# Side-chain requirements of a minibinder against a Streptomyces protease inhibitor

The target is a probable subtilase-type protease inhibitor from Streptomyces. Its site comprises several strands with their adjoining loops and a short helical segment, and it faces a 74-residue minibinder that presents two helices. Every structure described here, and every statement about binding, comes from computational prediction rather than measurement.

Target sequence: MRPMARWAMSGALLTAAVAGPLSTPAHSAPAALYAPSALVLTTGHGERAVTTTPERAVTLNCAYITSGTHPDTRQACAELDRVNGDFGRLATLRGNDAGRPCTKEYRPVVVTIQGVWRGTRVNYEHTFANSCVKETQGASAFAF

Starting binder: NMSPEEERRYQYKQVVDAIEILAELYDRVKRRLEEVQKSPKKDEKKIARLQKILEEILEHIKQLIRILEEIEQQ

Predicted structure:
């Protein structure tokens, strides 16, 4: 009689082909599959985006998990949700004297939002009269 | 009234569309970088900023590609 138990146990590694060792199920993010909200926001001194070299840029993801290089992604995403895709409302979202009075100097700052929001293309641009107006009246999404 | 397979295909298309939109943005920023690099007034700070913007857009696209791969494995 040959003892078959030892070599049979050595050959019993049946498994690797089916379940890859990649923890794929652990990385599935339902919100990212729901509808992407992946945006790039820019600011720069100039009158229009087409003629202005961006000076700063941030990324913003408002999907299942908020993320990106924006200084406050949670607040920025909440502001986008508040306006419900009506990005024109972002220009005066604060609407108030949020700080010091601004000069009337015309030194325009153009902001852009480009990408997708809830699966829909976004190509938004707004021009503030100066940086003070942007900081006091514009949404926090533009505070970068 | 979509079946589960139709819903998955629709989600796949939405992610592909997002990738295409960001790729268009990448190309626009790249063209601006090339314009700044050709200018007699080469501004090294503008060049670095535009290069960083391109890297950030590319990272966004890579994240969406990983999501696409996850959808394909469902």
């Amino acid at each position: 009689m040959r003892p078959m138990a030892r070599w049979a146990m050595s050959g019993a590694l049946l498994t690797a082909a089916v379940a890859g060792p990649l923890s794929t199920p652990a990385h599935s993010a339902p919100a990212a599959l729901y509808a992407p909200s992946a945006l790039v926001l820019t600011t720069g001194h100039g009158e229009r985006a087409v003629t202005t070299t961006p000076e700063r840029a941030v990324t913003l993801n408002c999907a299942y998990i908020t993320s990106g290089t924006h200084p406050d992604t949670r607040q920025a995403c909440a502001e986008l949700d508040r306006v419900n895709g009506d990005f024109g409302r972002l220009a005066t979202l604060r609407g108030n004297d949020a700080g010091r009075p601004c000069t009337k100097e015309y030194r325009p700052v153009v902001v852009t939002i480009q990408g997708v929001w809830r699966g829909t293309r976004v190509n938004y641009e707004h021009t503030f009269a100066n940086s003070c107006v942007k900081e006091t009246q514009g949404a926090s999404a533009f505070a970068f | 009234n979509m079946s589960p397979e139709e819903e998955r295909r629709y989600q796949y298309k939405q992610v592909v569309d997002a990738i295409e939109i960001l790729a268009e943005l990448y190309d626009r920023v790249k063209r601006r970088l090339e314009e700044v690099q050709k200018s007699p007034k080469k501004d090294e700070k503008k060049i670095a900023r535009l290069q960083k913007i391109l890297e950030e857009i590319l990272e966004h696209i890579k994240q969406l590609i990983r999501i696409l791969e996850e959808i394909e494995q469902q």

Each variant is made from the best design so far and compared with it. Edits are always to the binder, and because they come in groups, their individual roles can only be inferred.

## The helix faces opposite target P36 and A38

The first variant combines Q11→Y, Q14→R and R49→E, and computed binding drops sharply. In the starting design, binder Q11 hydrogen-bonds to the backbone of target L33, Q14 rests on target P36, and R49, in helix 2, meets target E55. Losing that hydrogen bond may matter, but the variant cannot be placed reliably.

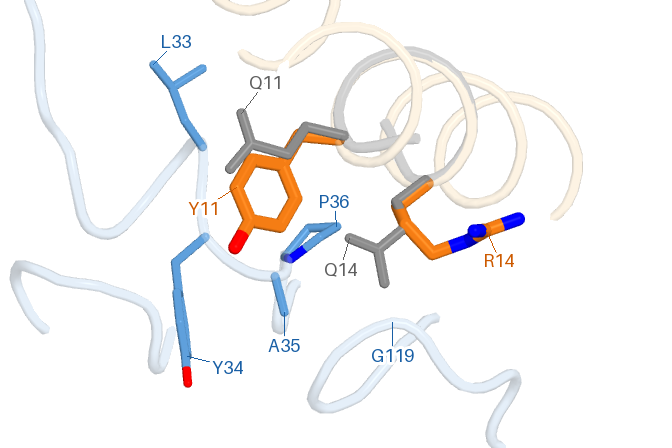
Q11→Y and Q14→R on the earlier pose near target L33 and P36, with old side chains gray, new ones orange and target residues blue. The close-ups each come from a single predicted structure, whose polar contacts are dashed; only those that persist from model to model count as bonds in the text.

With V15→F, E56→H and H60→W, the modelled interface deteriorates. The new rings reach target P36, T59 and L60, respectively, but the hydrogen bond from binder H60 to the backbone of target L39 disappears, and binder L50 leaves target T53. The added bulk appears to displace helix 2.

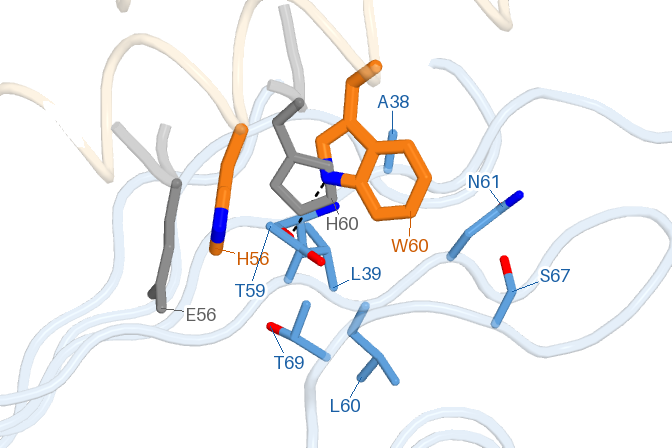
H60→W and E56→H beside target A38, L39, T59 and T69.

The calculation strongly disfavors A18→L, L22→F and R28→Y. Binder A18 originally sits against target P36 and V116, while R28 hydrogen-bonds to target Q114. No dependable pose emerges, so crowding along helix 1 is only a plausible explanation.

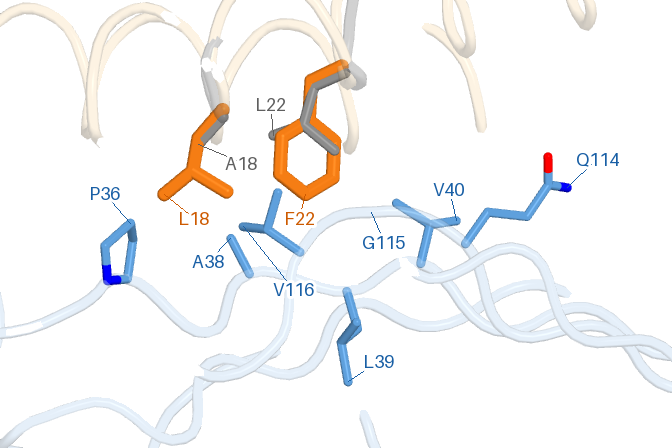
A18→L and L22→F on the earlier pose, near target P36, V40 and V116.

Computed binding goes down with A18→W, L50→Y and Q63→S. Large rings replace the side chains lying against target P36, V116 and T53, whereas binder Q63 has no steady partner to lose. The placement is again uncertain, consistent with limited room at position 18.

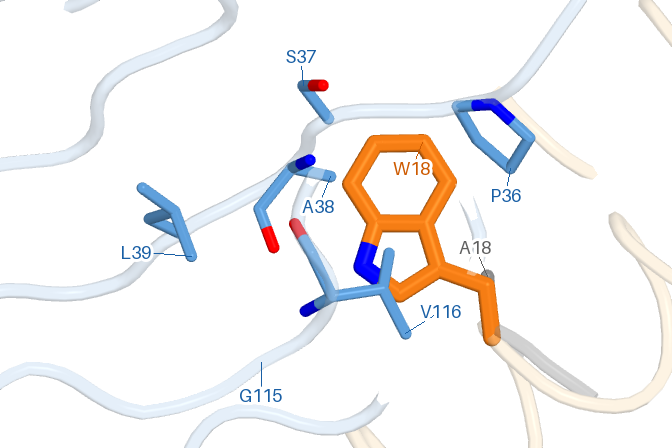
A18→W on the earlier pose, near target P36 and V116.

## Helix 1, from target W7 to the T53 loop

R8→L, V15→T and A23→S improve the modelled interface, and all three are carried forward. The binder shifts, and position 23, previously unengaged, hydrogen-bonds to target W7, which the new hydroxyl may make possible. Binder L8 only grazes target L33, and T15, like the valine before it, only grazes target P36.

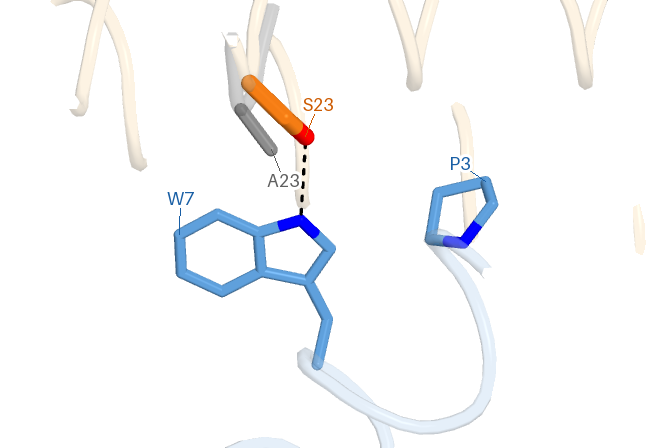
A23→S with target P3 and W7.

Y12→W, R32→G and I67→M are strongly disfavored. In the best design so far, binder R32 lies against target T53 and hydrogen-bonds to the backbone of target V50 and T52. Glycine loses these contacts and may also loosen the helix, while the other new residues offer almost nothing in return.

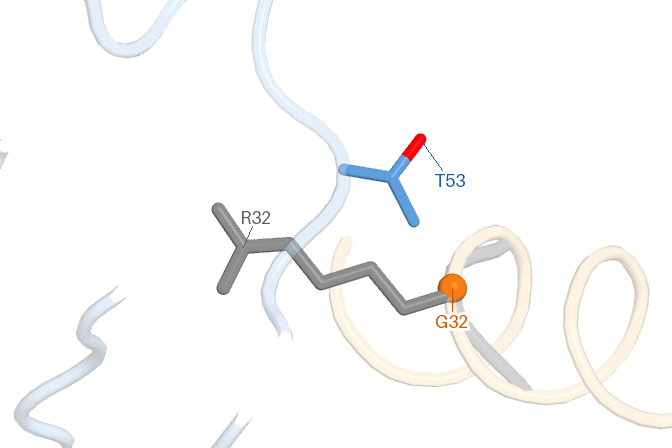
R32→G near target T53, with the old binder overlaid on the new pose.

Pairing Y26→F with R32→H lowers computed binding. Binder position 26 loses its contact with target W7, and H32 merely brushes the loop around target T53. Histidine probably lacks the reach to replace arginine's hydrogen bonds.

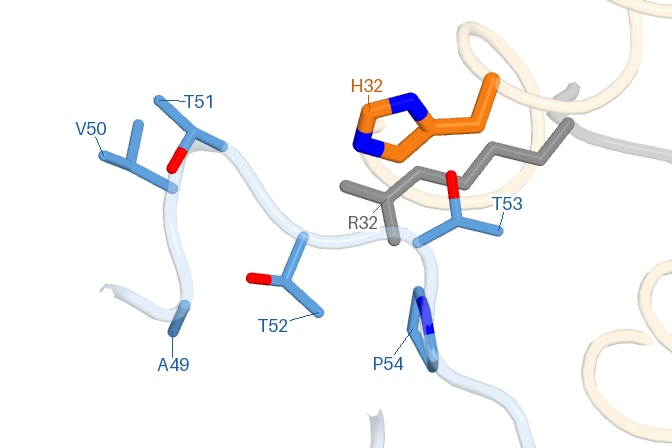
R32→H beside target V50, T52 and T53.

The modelled interface also deteriorates with R32→M, I57→V and I65→Q. Binder M32 lies against target T53 and P54, but its side chain cannot donate hydrogen bonds. In helix 2, V57 keeps little of the contact with target V40, and Q65 loses target W7.

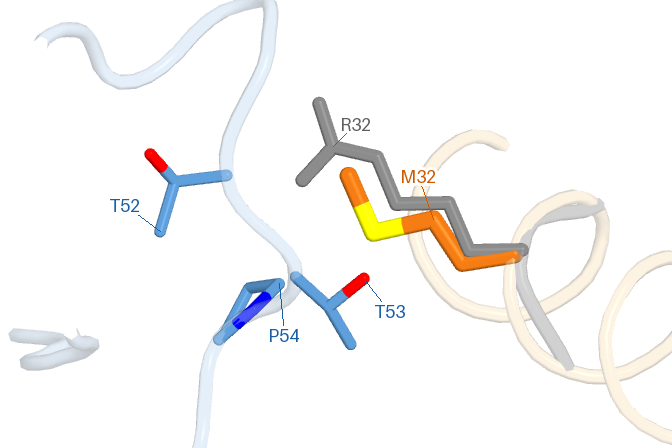
R32→M near target T53 and P54, with the old binder overlaid on the new pose.

## The strand surface and its margins

I19→W, R28→T and H60→M reduce computed binding substantially. Binder M60 keeps target A38 and T59 and adds L39 and V40, but position 19 leaves target P3 and position 28 loses its hydrogen bond to target Q114. The broader nonpolar contact apparently does not compensate.

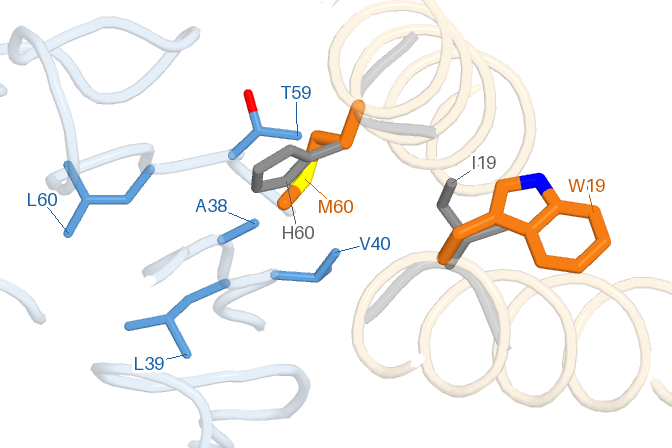
H60→M and I19→W with target A38, V40 and T59, the old binder overlaid on the new pose.

The combination I19→W, E20→W and R32→W is heavily disfavored. Binder W19 moves from target P3 to W7 and A8, W20 meets target M4, and W32 trades arginine's hydrogen bonds for contact with target T42 and P54. The rings find surfaces to cover, but perhaps only in a poorer orientation.

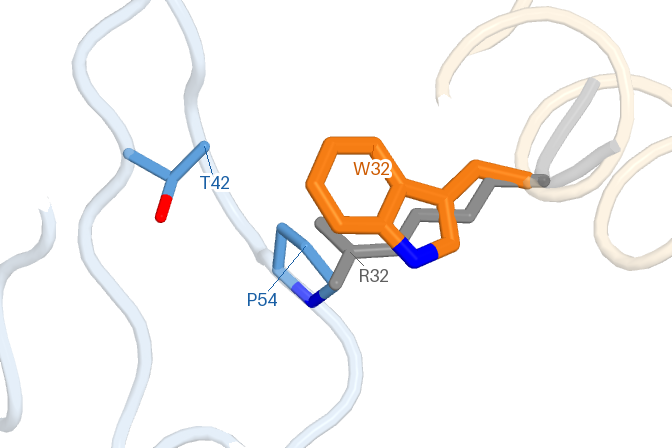
R32→W near target T42 and P54, with the old binder overlaid on the new pose.

With R28→K, E56→V and E72→A, computed binding falls. Binder V56 settles against target A57 and V58, which glutamate only skims, and A72 gives up a marginal contact with target M4. Binder K28 keeps the charge but not the hydrogen bond to target Q114, a possible source of the decline.

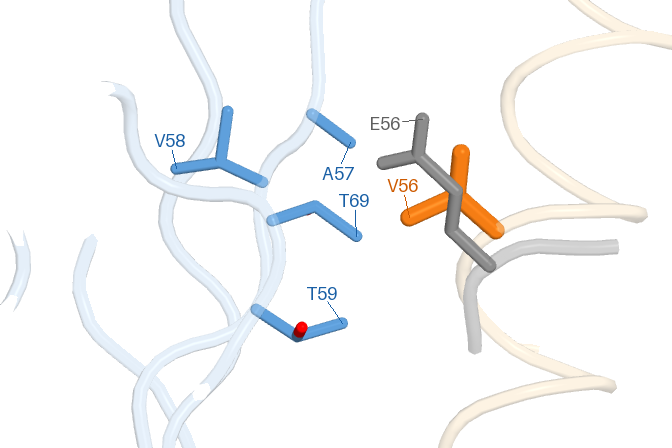
E56→V beside target A57, V58 and T59.

L25→F, K46→N and L68→F cause a marked deterioration of the modelled interface. Binder F25 extends from target V40 to T42 and Q114, but N46 nearly loses target T53, and F68 leaves target M4. A larger ring at the centre may disturb the seating of both ends of helix 2.

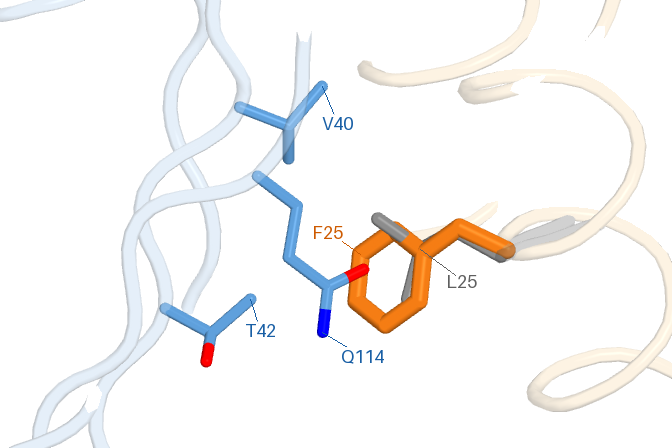
L25→F near target V40, T42 and Q114, with the old binder overlaid on the new pose.

## The loops at target Y34 and R121 and the neighbouring strands

E7→L with Q14→K is strongly favored by the calculation, and both edits are retained. Binder L7 exchanges a faint contact with target L33 for packing against Y34, and K14 moves from target P36 and G119 to A35. Binder Y10 also engages target A31 and Y34. This nonpolar coverage may outweigh lost contacts with target G115 and V40 and the approach of binder R28 to the like-charged target R121.

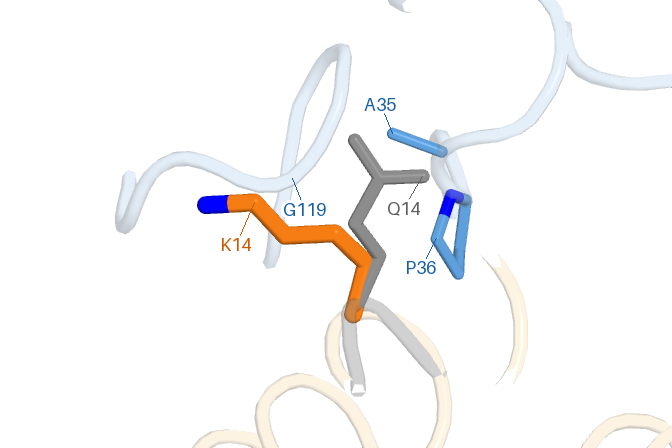
Q14→K near target A35, P36 and G119, with the old binder overlaid on the new pose.

Computed binding goes up with P40→K, E56→V and I67→T, giving a new best design so far. Binder position 56 moves from target T59 to A57 and V58, a nonpolar patch suited to valine. Binder K40 makes no steady contact, and T67 releases target Y64. In the shifted pose, binder K14 reaches target P36 and G119, and D17 forms a salt bridge with target R121. Since E56→V also appears in a disfavored variant, it does not guarantee a gain.

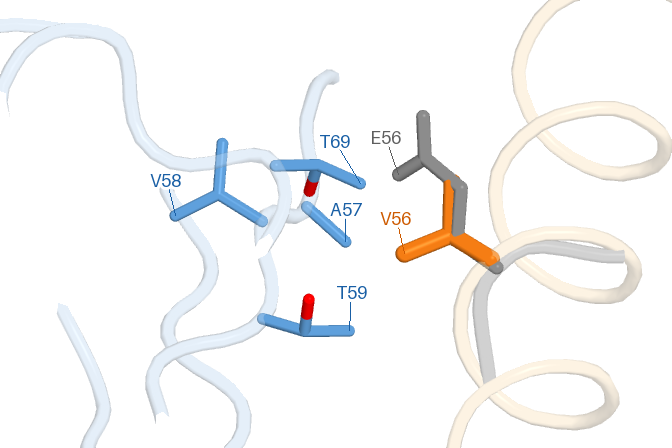
E56→V near target A57 and V58, with the old binder overlaid on the new pose.

L8→V, L22→I and R49→E leave computed binding essentially unchanged and are not kept. Binder position 8 stays unengaged, 22 stays on target V40 and 49 on target E55, although helix 2 loses some packing. The tolerated charge reversal suggests that R49→E is not the main problem in the first variant, though the backgrounds differ.

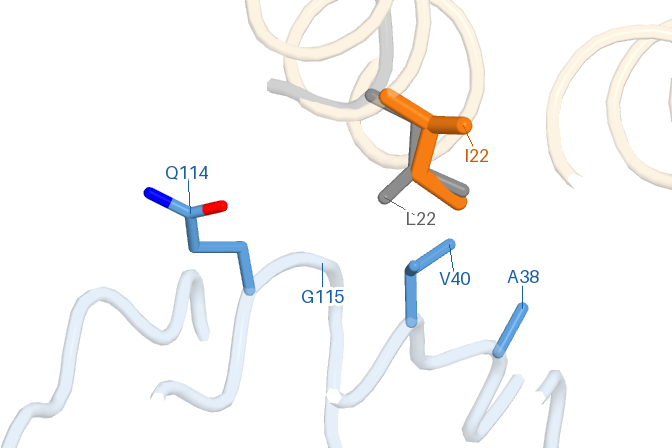
L22→I beside target A38, V40 and G115.

The modelled interface deteriorates severely with Q11→W, H60→S and L64→M. Binder W11 loses the hydrogen bond to the backbone of target L33, and S60 scarcely reaches target A38 and T59, whereas M64 preserves contact with target A38. Each helix seems to lose an anchor.

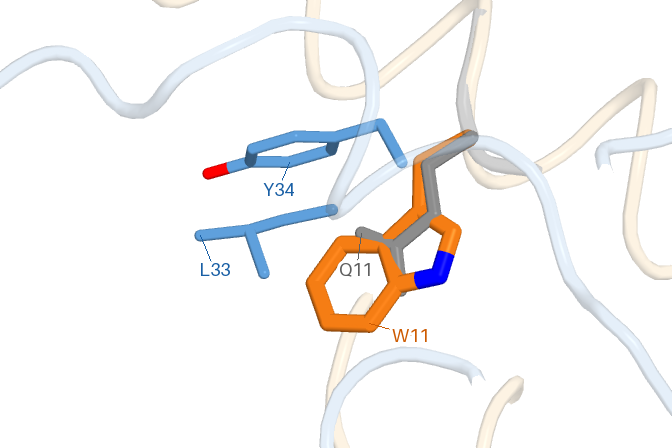
Q11→W near target L33 and Y34, with the old binder overlaid on the new pose.

E20→D and I57→L send computed binding steeply down. Binder L57 sits more firmly on target V40, but D20 meets target P3 instead of forming a salt bridge with R121. Binder D17 loses its bridge too, and K14 leaves target P36 and G119. Shortening the acid by one carbon may upset this network, although the leucine could also drive the shift.

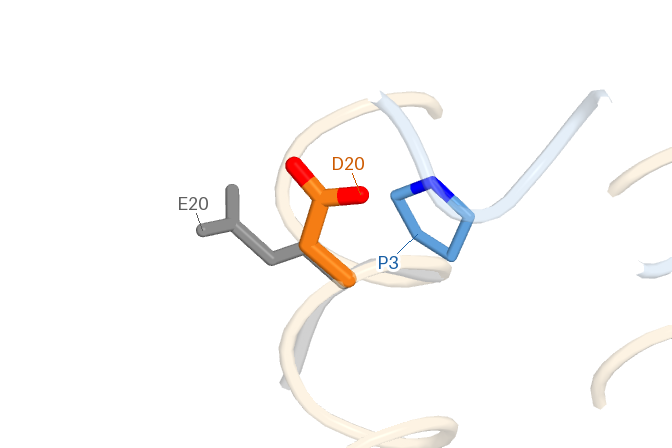
E20→D near target P3, with the old binder overlaid on the new pose.

## The interface as a whole

The best design overall carries E7→L, R8→L, Q14→K, V15→T, A23→S, P40→K, E56→V and I67→T. Its computed binding is far above that of the start, and its interface is confidently predicted.

Final binder: NMSPEELLRYQYKKTVDAIEILSELYDRVKRRLEEVQKSKKKDEKKIARLQKILEVILEHIKQLIRTLEEIEQQ

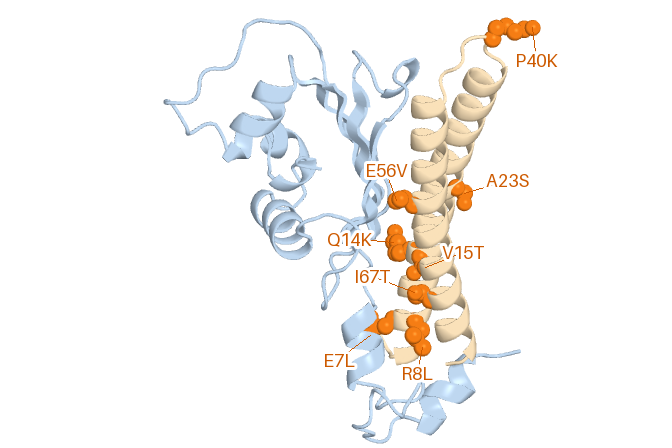
The final complex, with the target pale blue, the binder pale orange and side chains that differ from the start as orange spheres.

On helix 1, the predictions favor a nonpolar centre, with a small A18 and aliphatic I21, L22 and L25 covering target V40 and Q114 to V116. Polar binder residues flank it: Q11 and K14 bond to the backbone of target L33 and G119, acidic D17 and E20 pair with target R121, and R32 bonds to target T53. Leucine at binder position 7 is favored together with K14. On helix 2, the models favor aliphatic L50, I53 and V56 along target T53 to V58, followed by H60 and L64 over target A38.

The predictions argue against shortening binder E20, enlarging A18, or replacing Q11, R28, R32 or H60, although none of these edits is tested alone. They also discourage adding bulk merely to gain contact, since every variant that introduces phenylalanine, tyrosine or tryptophan is disfavored.